Side-chain preferences of a nanobody against an Mrr domain-containing protein

A surface that mixes charged and nonpolar groups asks a binder to cover exposed carbon without stranding charges away from water. The site considered here, on a type IV restriction endonuclease Mrr domain-containing protein from Spirosomataceae, posed this problem across a helix and a neighbouring strand. All structures and effects described were computed, and none was measured experimentally.

Target sequence: MDKTKHIEKTIAWAQKNGFDNIKADIEGYDQPFAYERAADQQKFTPDVTGVSYSKKCFFEVTLKALDSQNSITKLTLLNELAKIKNSRLYLMAPTGNLKYAKEILETASLTNAEVVRI

Starting nanobody: QVQLVESGGGLVQAGGSLRLSCAASGSISSDAIAGWYRQAPGKERELVAAIVSLGFTEYADSVKGRFTISRDNAKNTVYLQMNSLKPEDTAVYYCNFIQKDPRSGSGESVDYWGKGTPVTVSS

Predicted complex (target, then binder):
């Protein structure tokens, strides 16, 4: 499952909603900072980042078809980064994925996140 | 209850090094978020470094490559190794732990803050 079309929609949503300095993990954009864990060299790159009110926010395309341990771990990381930065994680839910995104928000206790339909 | 005590601050010349320690007296989970913040006079408190519950680290851009956060769970202690210090690093440094409240059904967190340790970097 390729996220490219959904990342493009996410960029457009972020631009329309007042975010600037947008970075995205697709060809043609500045890449978001990749986070690495030294213990096992696990690396995660946010799908999209953007700045609102001088605060870096995270945007993750959230697809039921890509559900995995790694996807939950990534969302947990981004939620905690949002918490320490006093910012937000946006779970970007394309058609057919809204219920899944809301379920993940609850089951993973993502207290600094919210779901956005795209 | 949890009390946090910072130590290791003081006066140092530019280019020098300091190691800050923050010892927790009380029960702190090994997966709590541990961090260091700083506040210079007349400025807002800013994040310096953090270790999140999954072991990933985050640094302020101004300290990347110079500062290293680490944690010793056996001693309930978080450290900040500060190398290549600059006068603009002068501030009061505060340690912070954030952990989930085990009594909260909604996953609410509790923040613990130290009283701070002053660091002065002279040119």
């Amino acid at each position: 499952m390729d996220k490219t079309k959904h990342i493009e929609k996410t960029i457009a949503w972020a631009q329309k909603n007042g975010f600037d300095n947008i970075k995205a993990d697709i060809e043609g954009y500045d890449q978001p900072f990749a986070y690495e864990r030294a213990a096992d060299q696990q690396k995660f790159t946010p799908d999209v980042t953007g700045v609102s009110y001088s605060k870096k926010c995270f945007f993750e395309v959230t697809l039921k078809a890509l559900d995995s341990q790694n996807s939950i771990t990534k969302l947990t990381l981004l939620n905690e980064l949002a918490k320490i930065k006093n910012s937000r994680l946006y779970l970007m839910a394309p058609t057919g994925n809204l219920k899944y995104a809301k379920e993940i928000l609850e089951t993973a206790s993502l207290t600094n996140a919210e779901v956005v339909r795209i | 209850q949890v009390q946090l005590v910072e130590s290791g601050g003081g006066l140092v010349q530019a280019g020098g090094s300091l190691r800050l320690s923050c010892a927790a007296s009380g029960s702190i989970s090994s997966d709590a978020i541990a961090g260091w913040y700083r506040q210079a006079p007349g400025k807002e408190r800013e994040l310096v470094a953090a270790i999140v519950s999954l072991g990933f680290t985050e640094y302020a851009d101004s300290v990347k490559g110079r500062f290293t956060i680490s944690r010793d769970n056996a001693k309930n202690t978080v450290y900040l190794q500060m190398n290549s210090l600059k006068p603009e690093d002068t501030a009061v440094y505060y340690c912070n732990f954030i952990q989930k409240d085990p009594r909260s059904g909604s996953g609410e967190s509790v923040d613990y803050w130290g009283k701070g340790t002053p660091v002065t970097v002279s040119s």

Residues were numbered sequentially along each chain, not by an antibody scheme. Initially, the binder's CDR2 loop supplied most of the contacts, reaching the target helix from Thr73 to Lys85 and the strand from Tyr35 to Arg37. Each step changed the binder, starting from the best design so far, and was judged against that design.

The first step, p.Leu54Asn in CDR2, weakened predicted binding. Leucine had rested against target Thr73, Thr76 and Leu77, with a backbone hydrogen bond to Arg37, whereas asparagine only grazed Arg37. A small polar amide was probably a poor cover for this patch of helix.

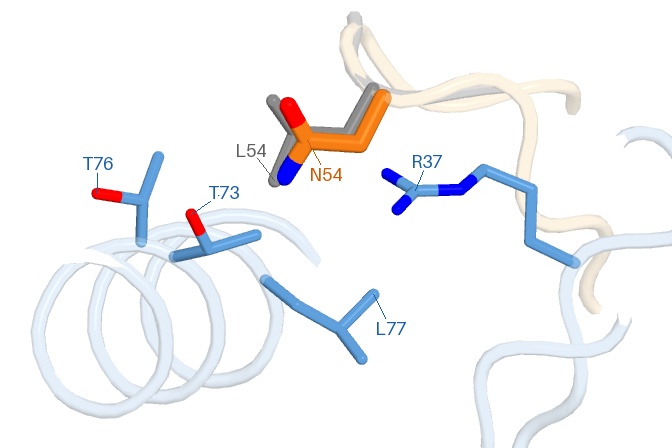
The p.Leu54Asn change, with the old side chain gray, the new one orange, and target Arg37, Thr73, Thr76 and Leu77 blue. The close-ups each come from a single predicted structure, whose polar contacts are dashed; only those that persist from model to model count as bonds in the text.

With p.Ile33Val in CDR1, the design ranked lower. Isoleucine had contacted target Glu80, but the shorter valine met Ile84 in a shifted pose. Binder Thr57 gained hydrogen bonds to target Glu36, while binder Ser53, Leu47 and Glu58 lost contacts with the helix, apparently an unfavourable trade.

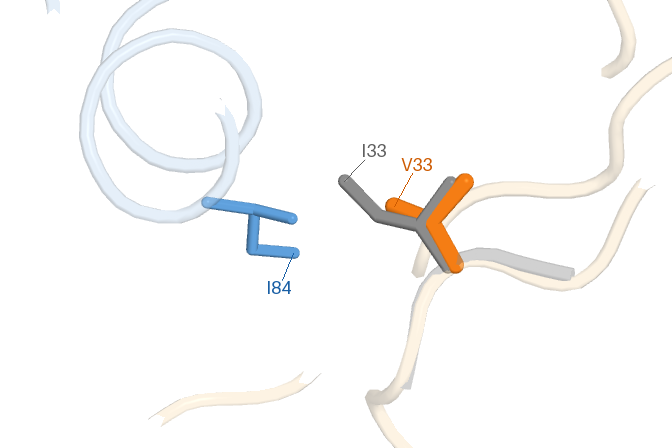
The p.Ile33Val change near target Ile84, with the old binder laid onto the new pose.

Next, p.Val52Lys in CDR2 made predicted binding far weaker. Valine had lain against target Glu80, and the variant could not be placed reliably. Although lysine might pair with glutamate, its long, charged chain may not have fitted this close to the helix.

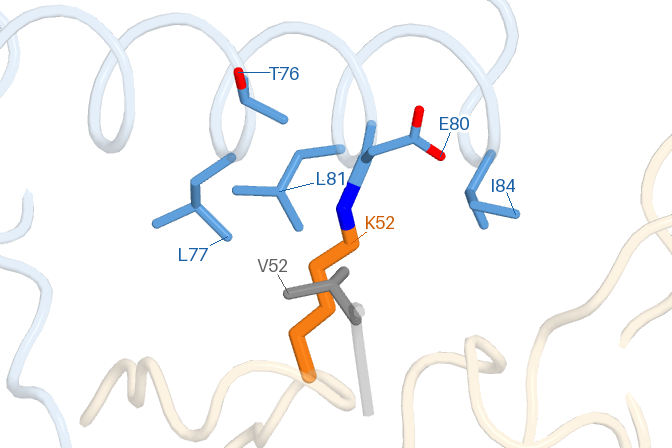
The p.Val52Lys change beside target Thr76, Leu77, Glu80, Leu81 and Ile84.

The combination p.Ile33His/p.Leu54Asp/p.Gly107Gln ranked far lower and gave no dependable binding arrangement. It replaced two nonpolar side chains on the helix with polar ones and enlarged a CDR3 glycine that had skimmed target Thr111. Lost nonpolar contact was a plausible cause, but no single change could be blamed.

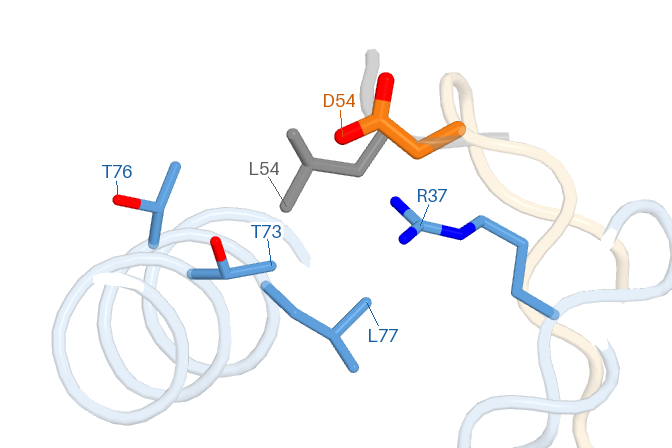
The p.Leu54Asp change with target Arg37, Thr73, Thr76 and Leu77.

The CDR2 variant p.Ser53Tyr was predicted to bind worse. Serine had hydrogen-bonded to target Glu80 through both backbone and side chain. Tyrosine kept the backbone bond and spread over Thr73, Thr76, Leu77 and Glu80, while binder Leu54 lost contact with Leu77. The added surface seemingly did not repay the missing hydroxyl bond and the disturbed neighbour.

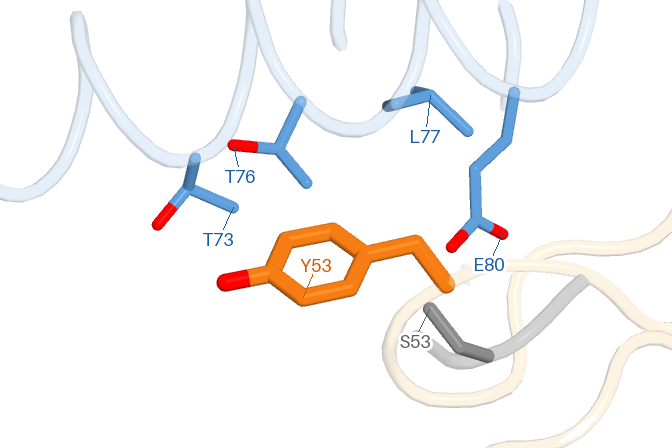
The p.Ser53Tyr change with target Thr73, Thr76, Leu77 and Glu80.

After p.Phe56Trp, also in CDR2, predicted binding was weaker. Tryptophan retained phenylalanine's contacts with target Tyr35, Glu36, Arg37, Gln42, Phe44 and Leu77, and added Lys43. Despite further gains elsewhere, binder Leu54 again lost Leu77, suggesting that the larger ring disturbed the fit of the loop.

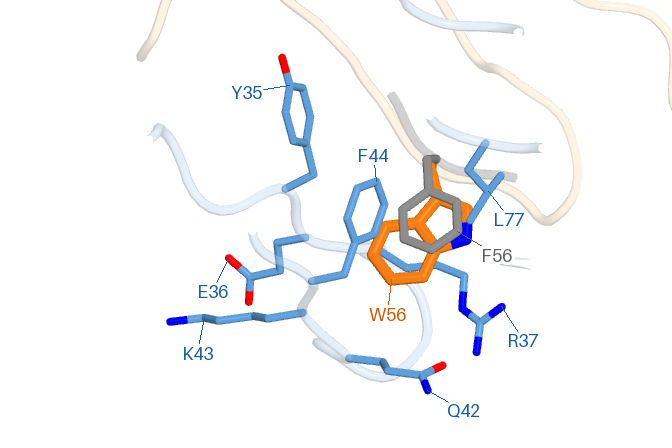
The p.Phe56Trp change among target Tyr35, Glu36, Arg37, Gln42, Lys43, Phe44 and Leu77.

In CDR3, p.Ile98Val/p.Ser106Ile/p.Ser109Glu left the design less likely to bind, by the model. The new Glu109 formed a salt bridge with target Lys83, but Val98 lost isoleucine's contact with that lysine, and position 106 remained without a stable partner. Binder Ser53 also lost its backbone bond to Glu80. These losses may have outweighed the new charge pair.

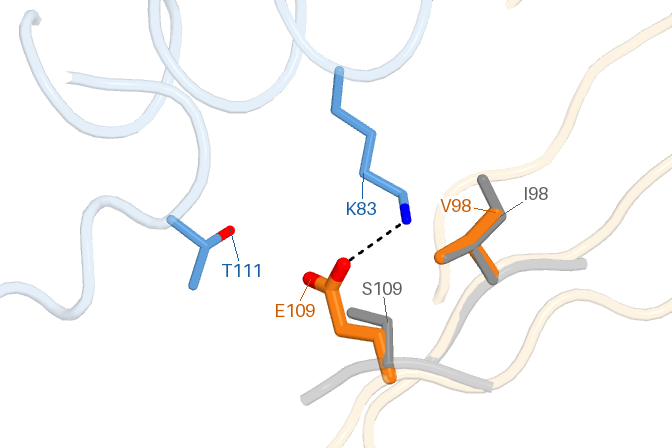
The p.Ser109Glu and p.Ile98Val changes with target Lys83 and Thr111.

The step p.Pro102Arg, in CDR3, ranked higher and replaced the starting nanobody as the best design so far. Neither proline nor arginine touched the target consistently, so the contacts did not explain the gain.

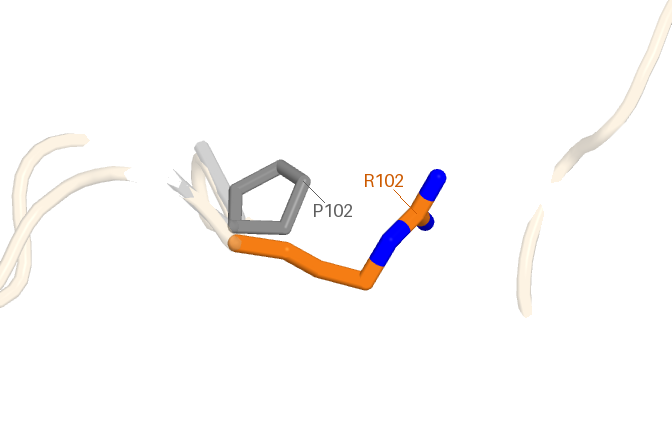
The p.Pro102Arg change, with no target residue near enough to draw.

On this background, p.Val52Asp/p.Gly55Ser/p.Phe56Arg was predicted to bind far worse, and no reliable complex emerged. Aspartate introduced a negative charge where valine had met target Glu80, and arginine a positive one where phenylalanine had met Arg37. Serine enlarged a glycine that had brushed Arg37. Repulsion or crowding could have contributed, but their effects were not separated.

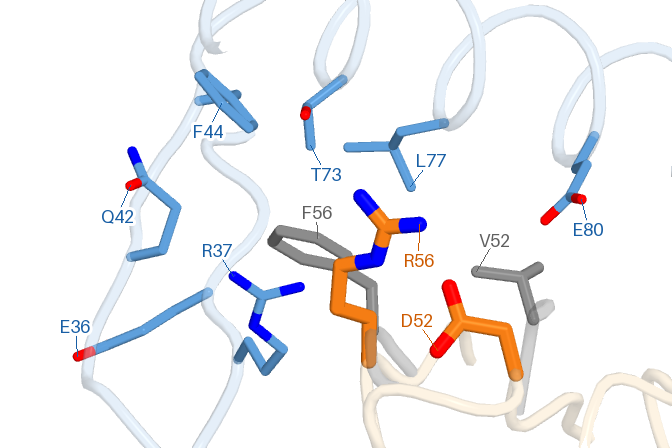
The p.Phe56Arg and p.Val52Asp changes laid onto the earlier pose, near target residues including Arg37, Phe44, Leu77 and Glu80.

Introducing p.Ile33Trp weakened predicted binding. Isoleucine had touched target Glu80 and Ile84 in this background, whereas tryptophan lay against Ile84 and Lys85. As with valine, the pose shifted, binder Thr57 bonded to target Glu36, and binder Ser53 lost its backbone bond to Glu80. Both smaller and larger side chains thus appeared to unseat the binder.

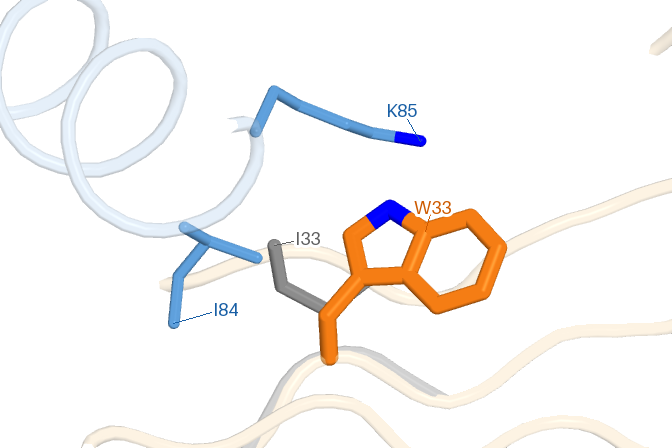
The p.Ile33Trp change near target Ile84 and Lys85, with the old binder laid onto the new pose.

With p.Phe56Ile, predicted binding was stronger, and the change was carried forward alongside Arg102. Isoleucine kept target Tyr35, Glu36, Arg37, Phe44 and Leu77 but no longer reached Gln42, and binder Leu54 lost its bond to Arg37 and its contact with Thr76. Those losses did not explain the gain, although the order of isoleucine, phenylalanine and tryptophan suggested that a compact nonpolar group fitted best.

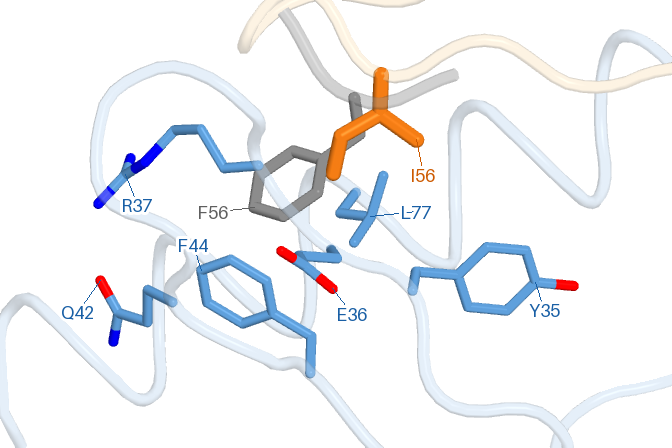
The p.Phe56Ile change among target Tyr35, Glu36, Arg37, Gln42, Phe44 and Leu77.

The combination p.Asp31Ser/p.Leu54Tyr/p.Thr57Tyr was predicted to bind better, and all three changes were kept. Leu54 had contacted target Phe44, Thr73 and Leu77. Tyr54 lay against Arg37, Thr73 and Leu77 and formed a backbone-to-backbone hydrogen bond with Ala38, while binder Val52 lost Glu80. Positions 31 and 57 had no lasting contacts before or after, making Tyr54 a plausible contributor, though its effect was not isolated.

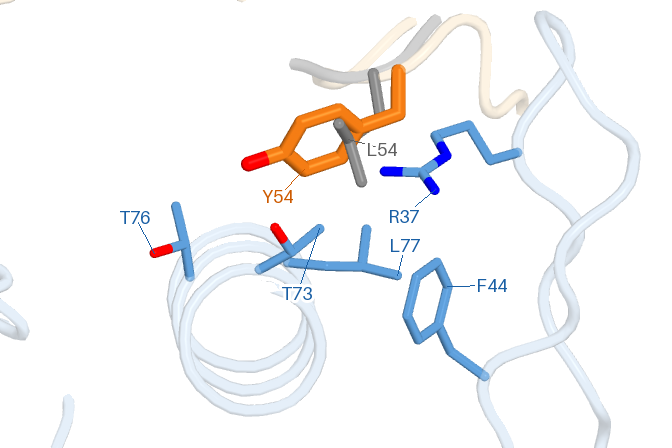
The p.Leu54Tyr change with target Arg37, Phe44, Thr73, Thr76 and Leu77.

The CDR2 changes p.Ser53Ala/p.Tyr54Phe/p.Ile56Phe lowered the ranking. Alanine kept only the backbone bond to target Glu80, Phe54 exchanged the Ala38 bond for one to Arg37 and lost Leu77, and Phe56 reached Gln42 and Phe44. Removing the hydroxyl groups may have mattered, as may restoring a ring that had already ranked below isoleucine.

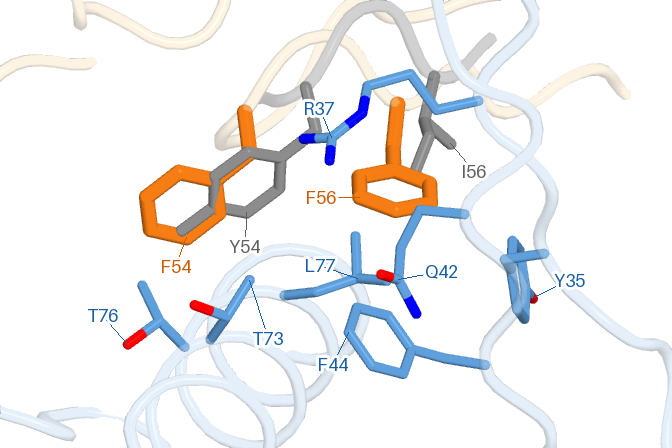
The p.Ile56Phe and p.Tyr54Phe changes near target residues including Tyr35, Arg37, Phe44, Thr73 and Leu77.

When p.Ile33Trp was repeated on the best design so far, predicted binding was far weaker. Isoleucine had rested on target Glu80, and this time the variant had no credible placement. The remodelled binder was perhaps less able to shift around the bulky ring.

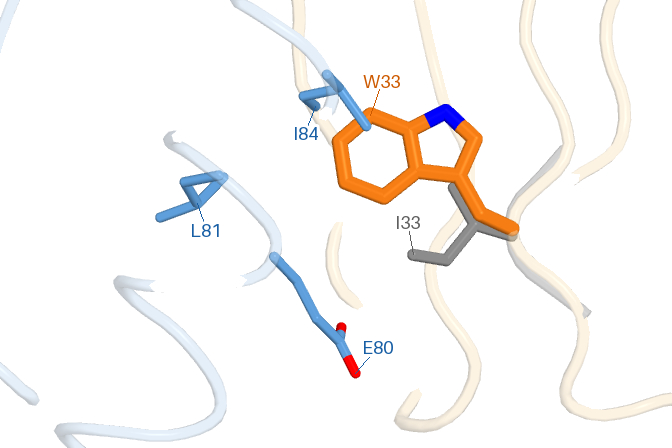
The p.Ile33Trp change laid onto the earlier pose, beside target Glu80, Leu81 and Ile84.

The change p.Gly55Arg made the design far less likely to bind, by the model. Glycine had only brushed target Ala38, yet arginine left the complex poorly defined. The loop may have needed glycine's backbone freedom, or lacked room for a long, charged side chain.

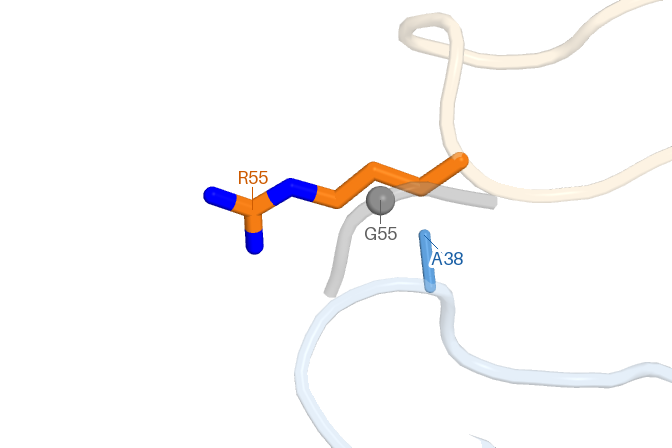
The p.Gly55Arg change beside target Ala38.

The best design overall carried p.Asp31Ser/p.Leu54Tyr/p.Phe56Ile/p.Thr57Tyr/p.Pro102Arg. It ranked far higher than the starting nanobody, and its interface was predicted with confidence.

Final sequence: QVQLVESGGGLVQAGGSLRLSCAASGSISSSAIAGWYRQAPGKERELVAAIVSYGIYEYADSVKGRFTISRDNAKNTVYLQMNSLKPEDTAVYYCNFIQKDRRSGSGESVDYWGKGTPVTVSS

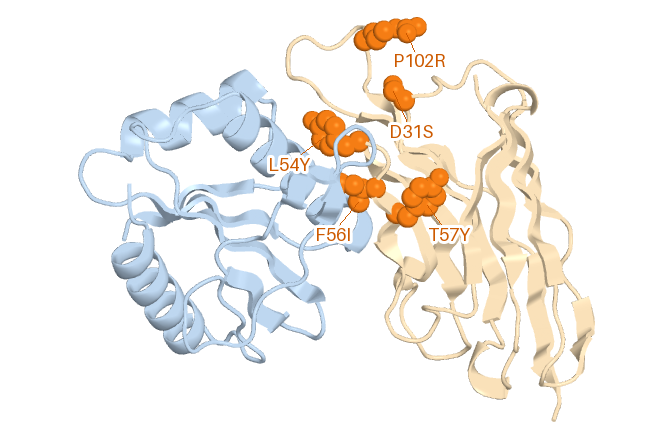
The final complex, with the target pale blue, the binder pale orange, and side chains that differ from the start as orange spheres.

The predictions favoured an interface carried by the binder's CDR2: valine at 52 against target Ile84, serine at 53 bonding to Glu80, glycine at 55, and compact, nonpolar isoleucine at 56 between the strand and Leu77. Position 54 suited a side chain with substantial nonpolar surface over Thr73 and Leu77, with tyrosine in the best combination. In CDR1, Ile33 against Glu80 outranked every replacement tried. Binder Glu58 formed a salt bridge with target Lys85, framework Tyr37 and Leu47 met target Ile84, and binder Ile98 and Asp111 engaged target Lys83, although none of these was varied alone. Arginine was preferred to proline at 102 without an evident contact.

The predictions disfavoured resizing position 33, a small polar residue at 54, large rings at 53 or 56, and every variant that put a charge at 52, 54, 55 or 56. Extra contacts generally did not improve predicted binding when they came at the cost of the binder's hold on the target helix.